The surface covered by this binder combines helices, strands and loops of a YCII-related domain-containing protein from Micrococcales, with hydrophobic side chains lying among acidic ones. The binder is a 64-residue minibinder that lays two helices across it.

Target sequence: MKHLLLIPNNPDTWKTIDPAEIDAIMQAHTSLQQELLASGEFVEASELSEEAKFVTSNDGKYTVTDGPFIETKEFMAGYYIVDCVDMERAVEIAGKLGEAKLWPIEIRRINA

Starting binder sequence: IPEEMMTPRQKIERARKKVEALLKEKEAAHAEAIAKGASDKRQRALRSAARWVGAQLRRVERLL

Predicted structure:
Amino acid sequence: MKHLLLIPNNPDTWKTIDPAEIDAIMQAHTSLQQELLASGEFVEASELSEEAKFVTSNDGKYTVTDGPFIETKEFMAGYYIVDCVDMERAVEIAGKLGEAKLWPIEIRRINA
Amino acid sequence: IPEEMMTPRQKIERARKKVEALLKEKEAAHAEAIAKGASDKRQRALRSAARWVGAQLRRVERLL
């Protein structure tokens, strides 16, 4: 079963991060990717841009906004897709990300 | 040089060098998978892992 792990970022938190935390976060990504590649659970991971657009359509016209939470500065900075047995395994995987200590990781099963 | 004697910028540069070395390792693993004719699924997974490490390198570089 494929699961989407959404990794947020807060630019203010990142700018002031302890350099030791950078090393820990990168090591956690490295170790997790090696584990998931070996188990066959790794599907993909990618960075997302900070820029976001939100579109609504009414009567054949549409309105575009930069997002409902632009004042929070928090954004979805990246994602993993993992192919694992169940949600409990996906939660365990997300808990190994260093970002889970900084902010919540959202997990959604991809219904295919 | 002991950890406590490094400046914050020196620690970030050390982290950058580690991530750069890892990127080269992931790129080599992807190239090896292509050369050995690994499955399309495995080749895509290894390419994606390498691209993710590259993204992490850029996150660290923005701090310098």

Nothing here is measured experimentally; structures and binding effects alike are computed predictions. All mutations are in the binder, and each mutant is compared with the reference, the best design so far, beginning with the starting sequence.

## Mutant 1: position 19

The mutation is valine 19 to leucine, in helix 1, where valine rests against target Met26. The variant is predicted to be affinity-lowering, with no reliable bound pose. The site may have little room for a longer side chain.

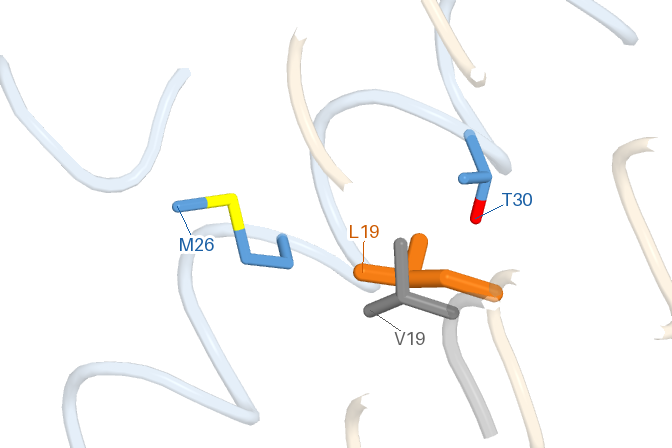
Valine 19 to leucine near target Met26 and Thr30, with the old side chain gray, the new one orange and target residues blue. Here and below, any dashes link polar atoms that lie close in one sampled model; the text counts only contacts that most of the models share.

## Mutant 2: positions 52, 59 and 63

Helix 2 receives tryptophan 52 to valine, arginine 59 to threonine and leucine 63 to phenylalanine. The tryptophan nestles among target residues including His29, Ala45 and Tyr80, while the other two touch target Trp14. With these mutations, the binder is expected to bind less avidly. Its placement is uncertain. Losing the large ring plausibly leaves a gap, although any of the changes could be responsible.

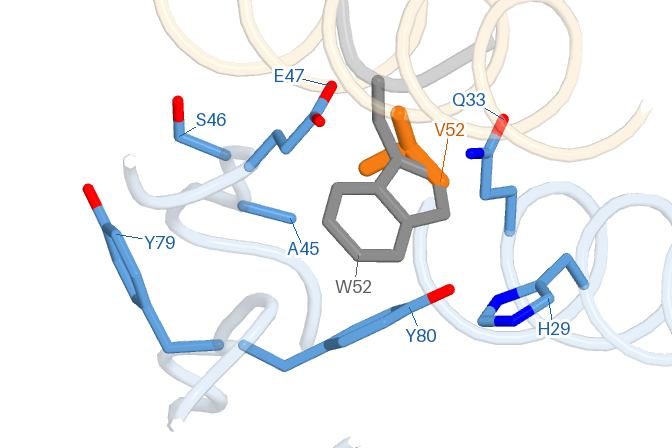
Tryptophan 52 to valine among target His29, Ala45 and Tyr80.

## Mutant 3: position 59

Arginine 59 to isoleucine replaces a residue that lies against target Trp14, shares a backbone hydrogen bond with it and forms a salt bridge with target Glu99. Checked in silico, this looks like a downgrade. No dependable complex emerges, perhaps because a short, uncharged side chain cannot pair with the glutamate.

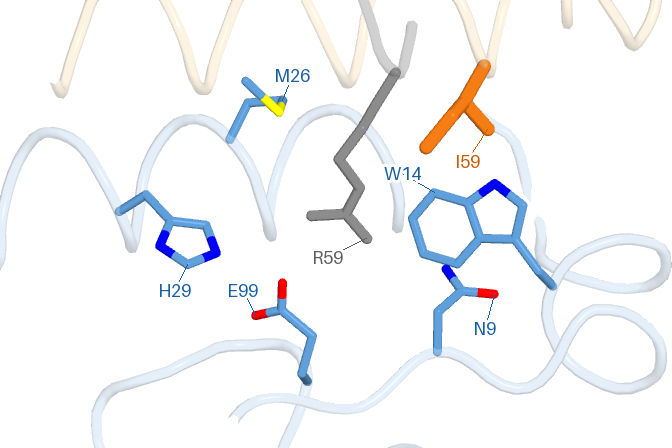
Arginine 59 to isoleucine near target Trp14 and Glu99.

## Mutant 4: positions 48, 59 and 63

Serine 48 to lysine joins arginine 59 to phenylalanine and leucine 63 to tryptophan. The serine, also in helix 2, hydrogen-bonds to the backbone of target Ala45; the others meet target Trp14. When binding is computed, the result is a loss relative to the reference. The pose is unresolved, but lost polar bonds and added bulk are both possible causes.

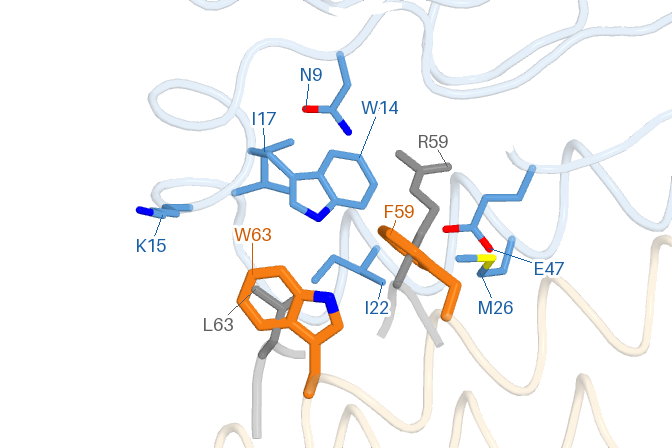
Arginine 59 to phenylalanine and leucine 63 to tryptophan around target Trp14 and Lys15.

## Mutant 5: position 63

Leucine 63 to tyrosine alters the end of helix 2, which touches target Trp14 and Lys15. Per the model, binding moves downward. No trustworthy pose results; a rigid aromatic ring may fit here less easily than leucine.

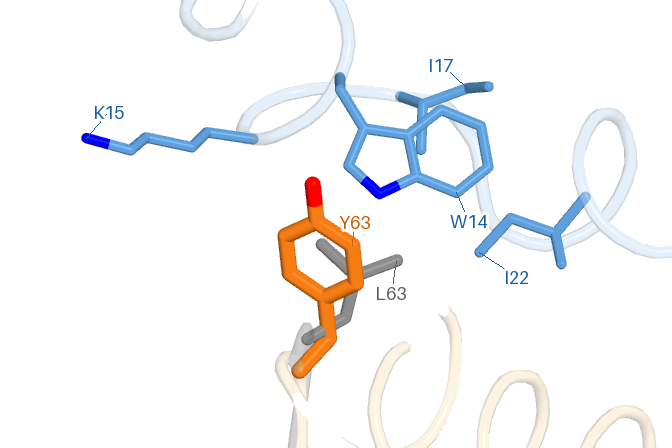
Leucine 63 to tyrosine, laid onto the reference pose, beside target Trp14 and Lys15.

## Mutant 6: positions 22, 41 and 42

This mutant combines leucine 22 to histidine, lysine 41 to arginine and arginine 42 to leucine. The leucine, in helix 1, contacts target Thr30, while the helix 2 residues only graze target Gly40, Asp83 and Leu37. The prediction classes the variant as affinity-lowering. Its contacts cannot be assigned, though putting a polar ring in place of a hydrophobic contact may contribute. The starting design remains the reference.

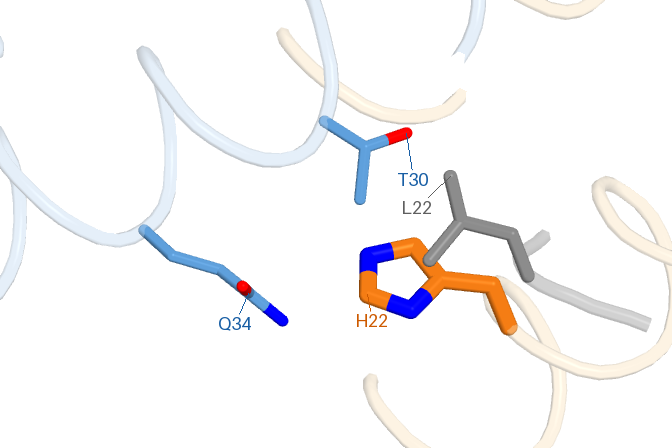
Leucine 22 to histidine, laid onto the reference pose, near target Thr30 and Gln34.

## Mutant 7: position 8

Proline 8 to arginine changes a helix 1 residue that scarcely reaches target Pro19. With it, the model suggests, the binder may well bind more avidly, and this becomes the reference. The arginine lies against target Thr16 and hydrogen-bonds to the backbone of target Lys15 and Ile17. Its reach and hydrogen-bond donors, which proline lacks, probably explain the gain.

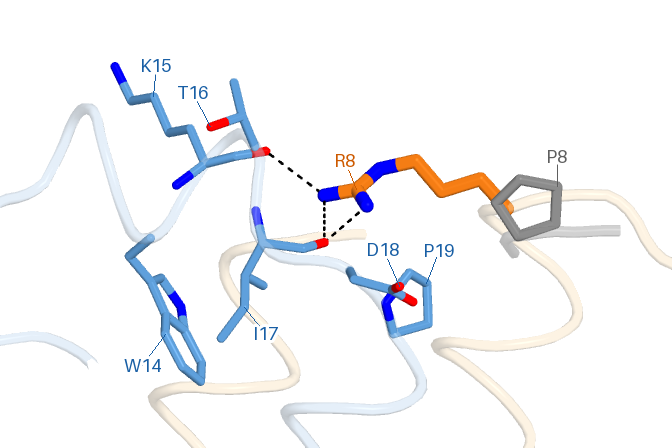
Proline 8 to arginine beside target Lys15, Thr16, Ile17 and Pro19.

## Mutant 8: position 62

Arginine 62 to lysine, in helix 2, modifies a salt bridge to target Glu47. In silico it looks like a wash, and arginine stays. The lysine finds no steady partner, while binder Ser48 gains contact with target Phe42. The bridge may therefore be dispensable.

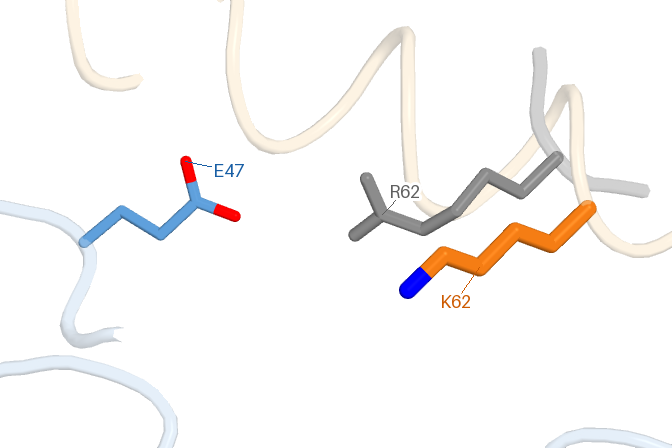
Arginine 62 to lysine near target Glu47.

## Mutant 9: position 52

Tryptophan 52 to phenylalanine shrinks a ring that hydrogen-bonds to target His29 and also touches target Ile7, Ala45, Ser46, Gly78 and Tyr80. The computed result for binding is a large gain over the reference, and the mutation is carried forward. Phenylalanine loses the hydrogen bond but still contacts target His29, Ala45, Ser46 and Tyr80, and binder Lys26 now reaches target Thr30 and Gln33. The smaller ring may let both helices seat better.

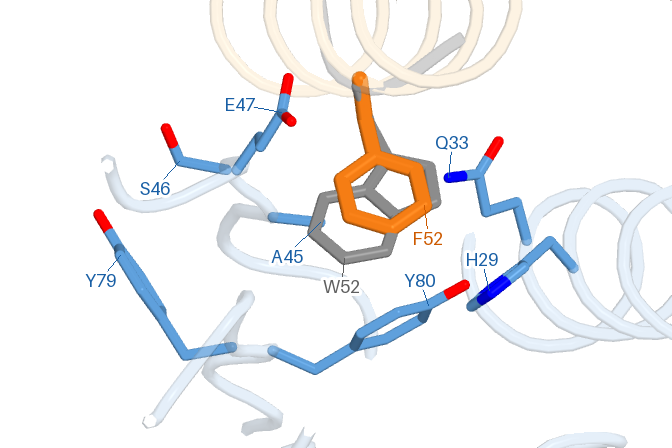
Tryptophan 52 to phenylalanine among target His29, Ala45, Ser46 and Tyr80.

## Mutant 10: position 48

Serine 48 to asparagine replaces the residue that touches target Glu44 and bonds to the backbone of target Ala45. Modelled binding moves sharply downward. Asparagine only brushes these residues, the hydrogen bond disappears, and binder Lys26 loses its new contacts. This close approach to a strand seems to require a small side chain.

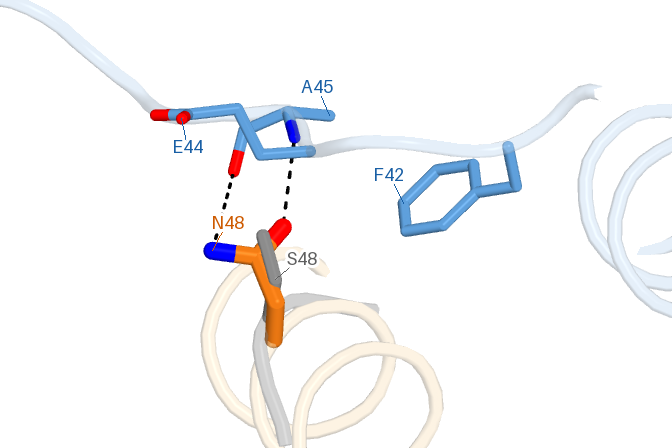
Serine 48 to asparagine beside target Phe42, Glu44 and Ala45.

## Mutant 11: position 49

Alanine 49 to tyrosine enlarges a helix 2 residue facing target Phe42. The variant is predicted to be strongly affinity-lowering. Tyrosine instead hydrogen-bonds to target Thr30 and leans on target Gln33, while binder Arg8, Leu22 and Lys26 lose packing contacts. The ring probably displaces helix 1, at a cost the new bonds do not repay.

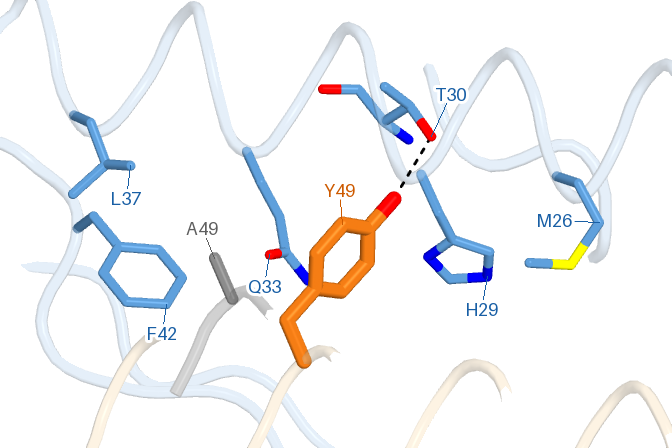
Alanine 49 to tyrosine near target Thr30, Gln33 and Phe42.

## Mutant 12: positions 8, 19 and 26

Helix 1 receives arginine 8 to lysine, valine 19 to methionine and lysine 26 to glutamine. On the target, the old residues contact Lys15 through Ile17, Met26, and Thr30 with Gln33, respectively. This binder is expected to bind far less avidly. Methionine and glutamine retain target contacts, but the new lysine merely rests on target Pro19. The lost backbone bonds are a likely cause, though not an isolated one.

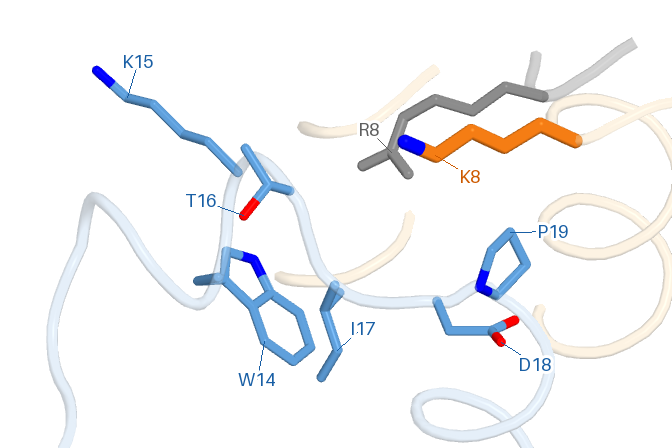
Arginine 8 to lysine near target Lys15, Ile17 and Pro19.

## Mutant 13: positions 18, 42 and 60

The mutations are lysine 18 to methionine, arginine 42 to glutamine and valine 60 to isoleucine. The lysine, in helix 1, pairs with target Asp23; in helix 2, the arginine skims target Leu37 and the valine touches target Ile22. By computation, this looks like a downgrade. Isoleucine keeps valine's contact, but glutamine has no steady partner and methionine cannot form the salt bridge, which may account for the loss.

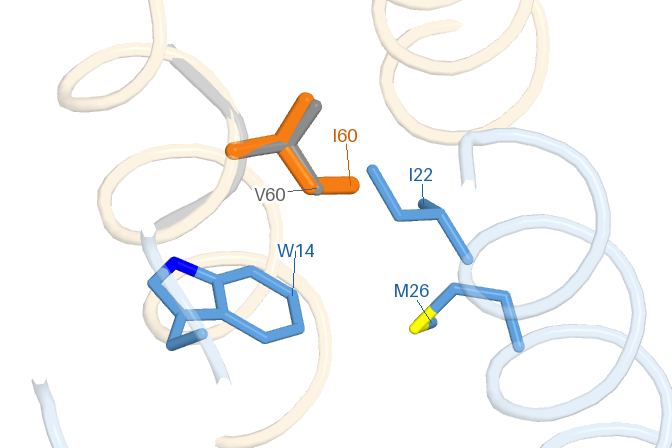
Valine 60 to isoleucine near target Trp14, Ile22 and Met26.

## Mutant 14: positions 18, 49 and 60

Lysine 18 to histidine, alanine 49 to arginine and valine 60 to methionine alter contacts with target Asp23, Phe42 and Ile22, respectively. Predicted binding shows a large loss relative to the reference. Without a credible pose, crowding at position 49 and a broken salt bridge remain conjectures.

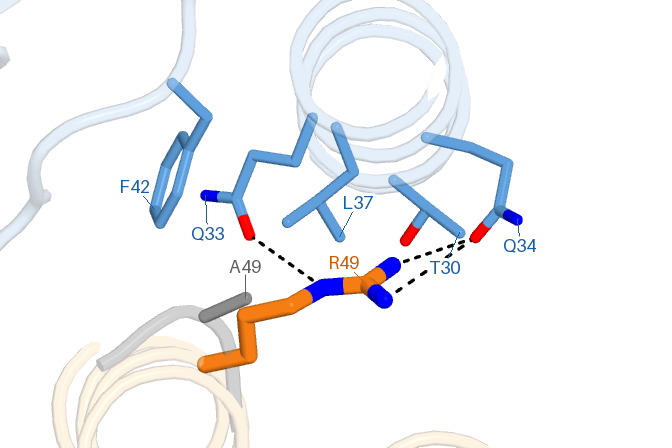
Alanine 49 to arginine near target Gln33, Leu37 and Phe42.

## Mutant 15: positions 15, 49 and 53

Alanine 15 to leucine, in helix 1, accompanies alanine 49 to isoleucine and valine 53 to alanine. The old alanines touch target Ile22 and Phe42, respectively, and the valine grazes target Thr30 and Gln33. Per the model, binding moves upward, and all three mutations enter the reference. Leucine spans target Ile22 and Asp23, and isoleucine spans target Gln33 and Phe42, although binder Val19, Leu22 and Lys26 lose packing. Binder Ala53 has no steady contact but may make room for the isoleucine one turn away. No single mutation can take the credit.

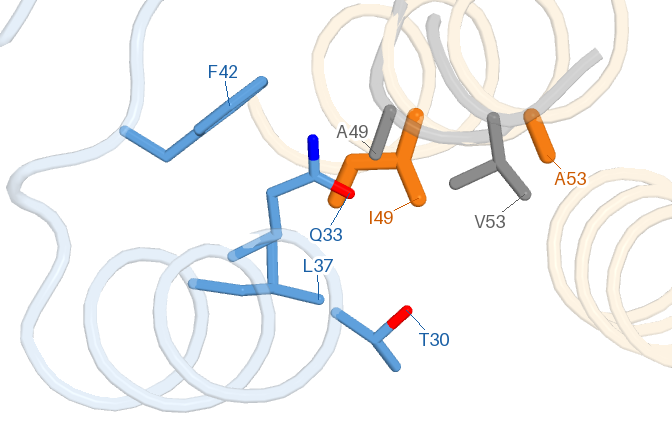
Alanine 49 to isoleucine and valine 53 to alanine near target Thr30, Gln33 and Phe42.

## Mutant 16: positions 52, 60 and 63

This mutant carries phenylalanine 52 to leucine, valine 60 to serine and leucine 63 to phenylalanine. The old ring sits by target His29 and Tyr80, the valine now against target Met26, and the leucine against target Trp14. The model marks the variant as strongly affinity-lowering. Binder Leu52 reaches only target Ser46 and Glu47, and the other two contacts fade, suggesting poorer hydrophobic packing along helix 2.

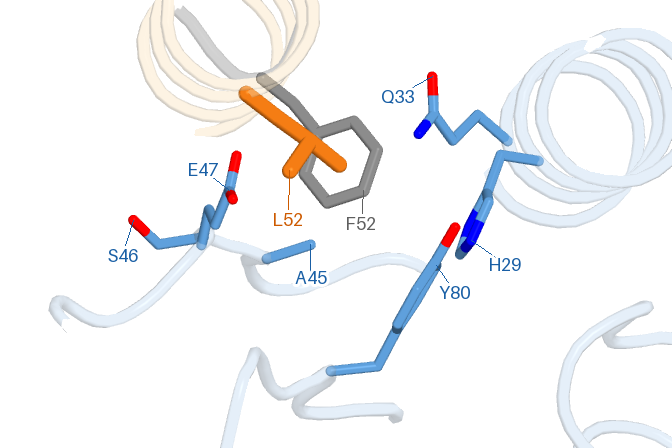
Phenylalanine 52 to leucine among target His29, Ser46, Glu47 and Tyr80.

## Mutant 17: position 56

Glutamine 56 to aspartate changes a helix 2 residue lying on target Met26. The binder is expected to bind much as before, so the reference stands. Aspartate keeps that contact, while binder Lys26 engages target Thr30 and binder Arg58 pairs with target Glu47. The contacts do not explain why these additions bring no gain.

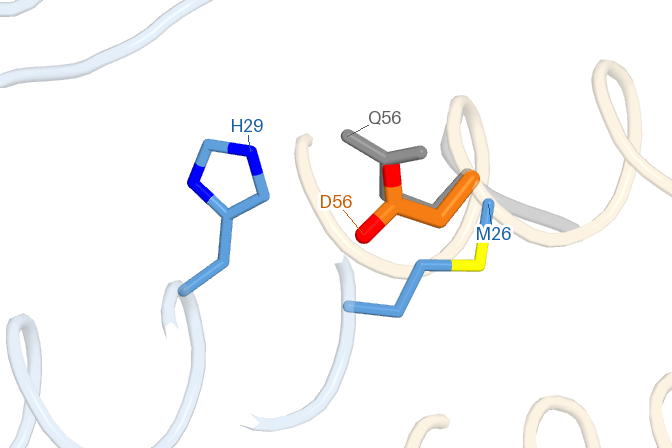
Glutamine 56 to aspartate near target Met26 and His29.

## What the predictions favor

The best design is mutant 15, predicted to bind far better than the start. It carries proline 8 to arginine, alanine 15 to leucine, alanine 49 to isoleucine, tryptophan 52 to phenylalanine and valine 53 to alanine.

Final sequence: IPEEMMTRRQKIERLRKKVEALLKEKEAAHAEAIAKGASDKRQRALRSIARFAGAQLRRVERLL

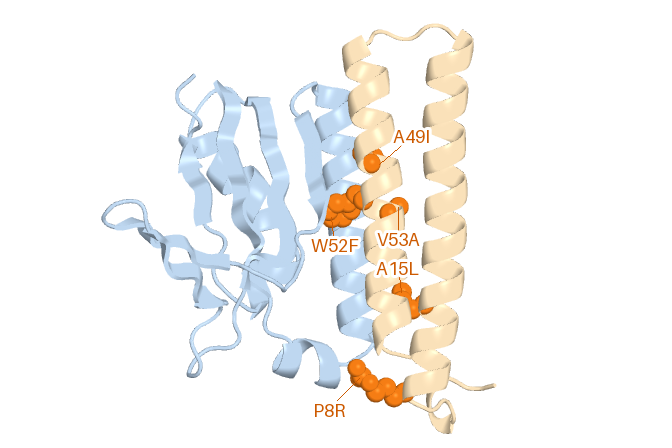
The final complex, with the target pale blue, the binder pale orange and side chains that differ from the start as orange spheres.

On binder helix 2, the predictions favor phenylalanine at 52 beside target His29 and Tyr80, a small hydrogen-bonding serine at 48, and Arg59 and Leu63 against target Trp14. On helix 1, they favor arginine at 8 to reach the target backbone and, less certainly, lysine at 18 opposite target Asp23. Binder Leu15, Ile49 and Ala53 are favored as a set, while positions 56 and 62 tolerate the substitutions tried.

The predictions argue against larger residues at binder positions 19 and 48, tyrosine at 49, aromatic rings at 63 and uncharged replacements at 59. On the weaker evidence of combined mutations, arginine at 49 and aliphatic side chains at 52 are also best avoided.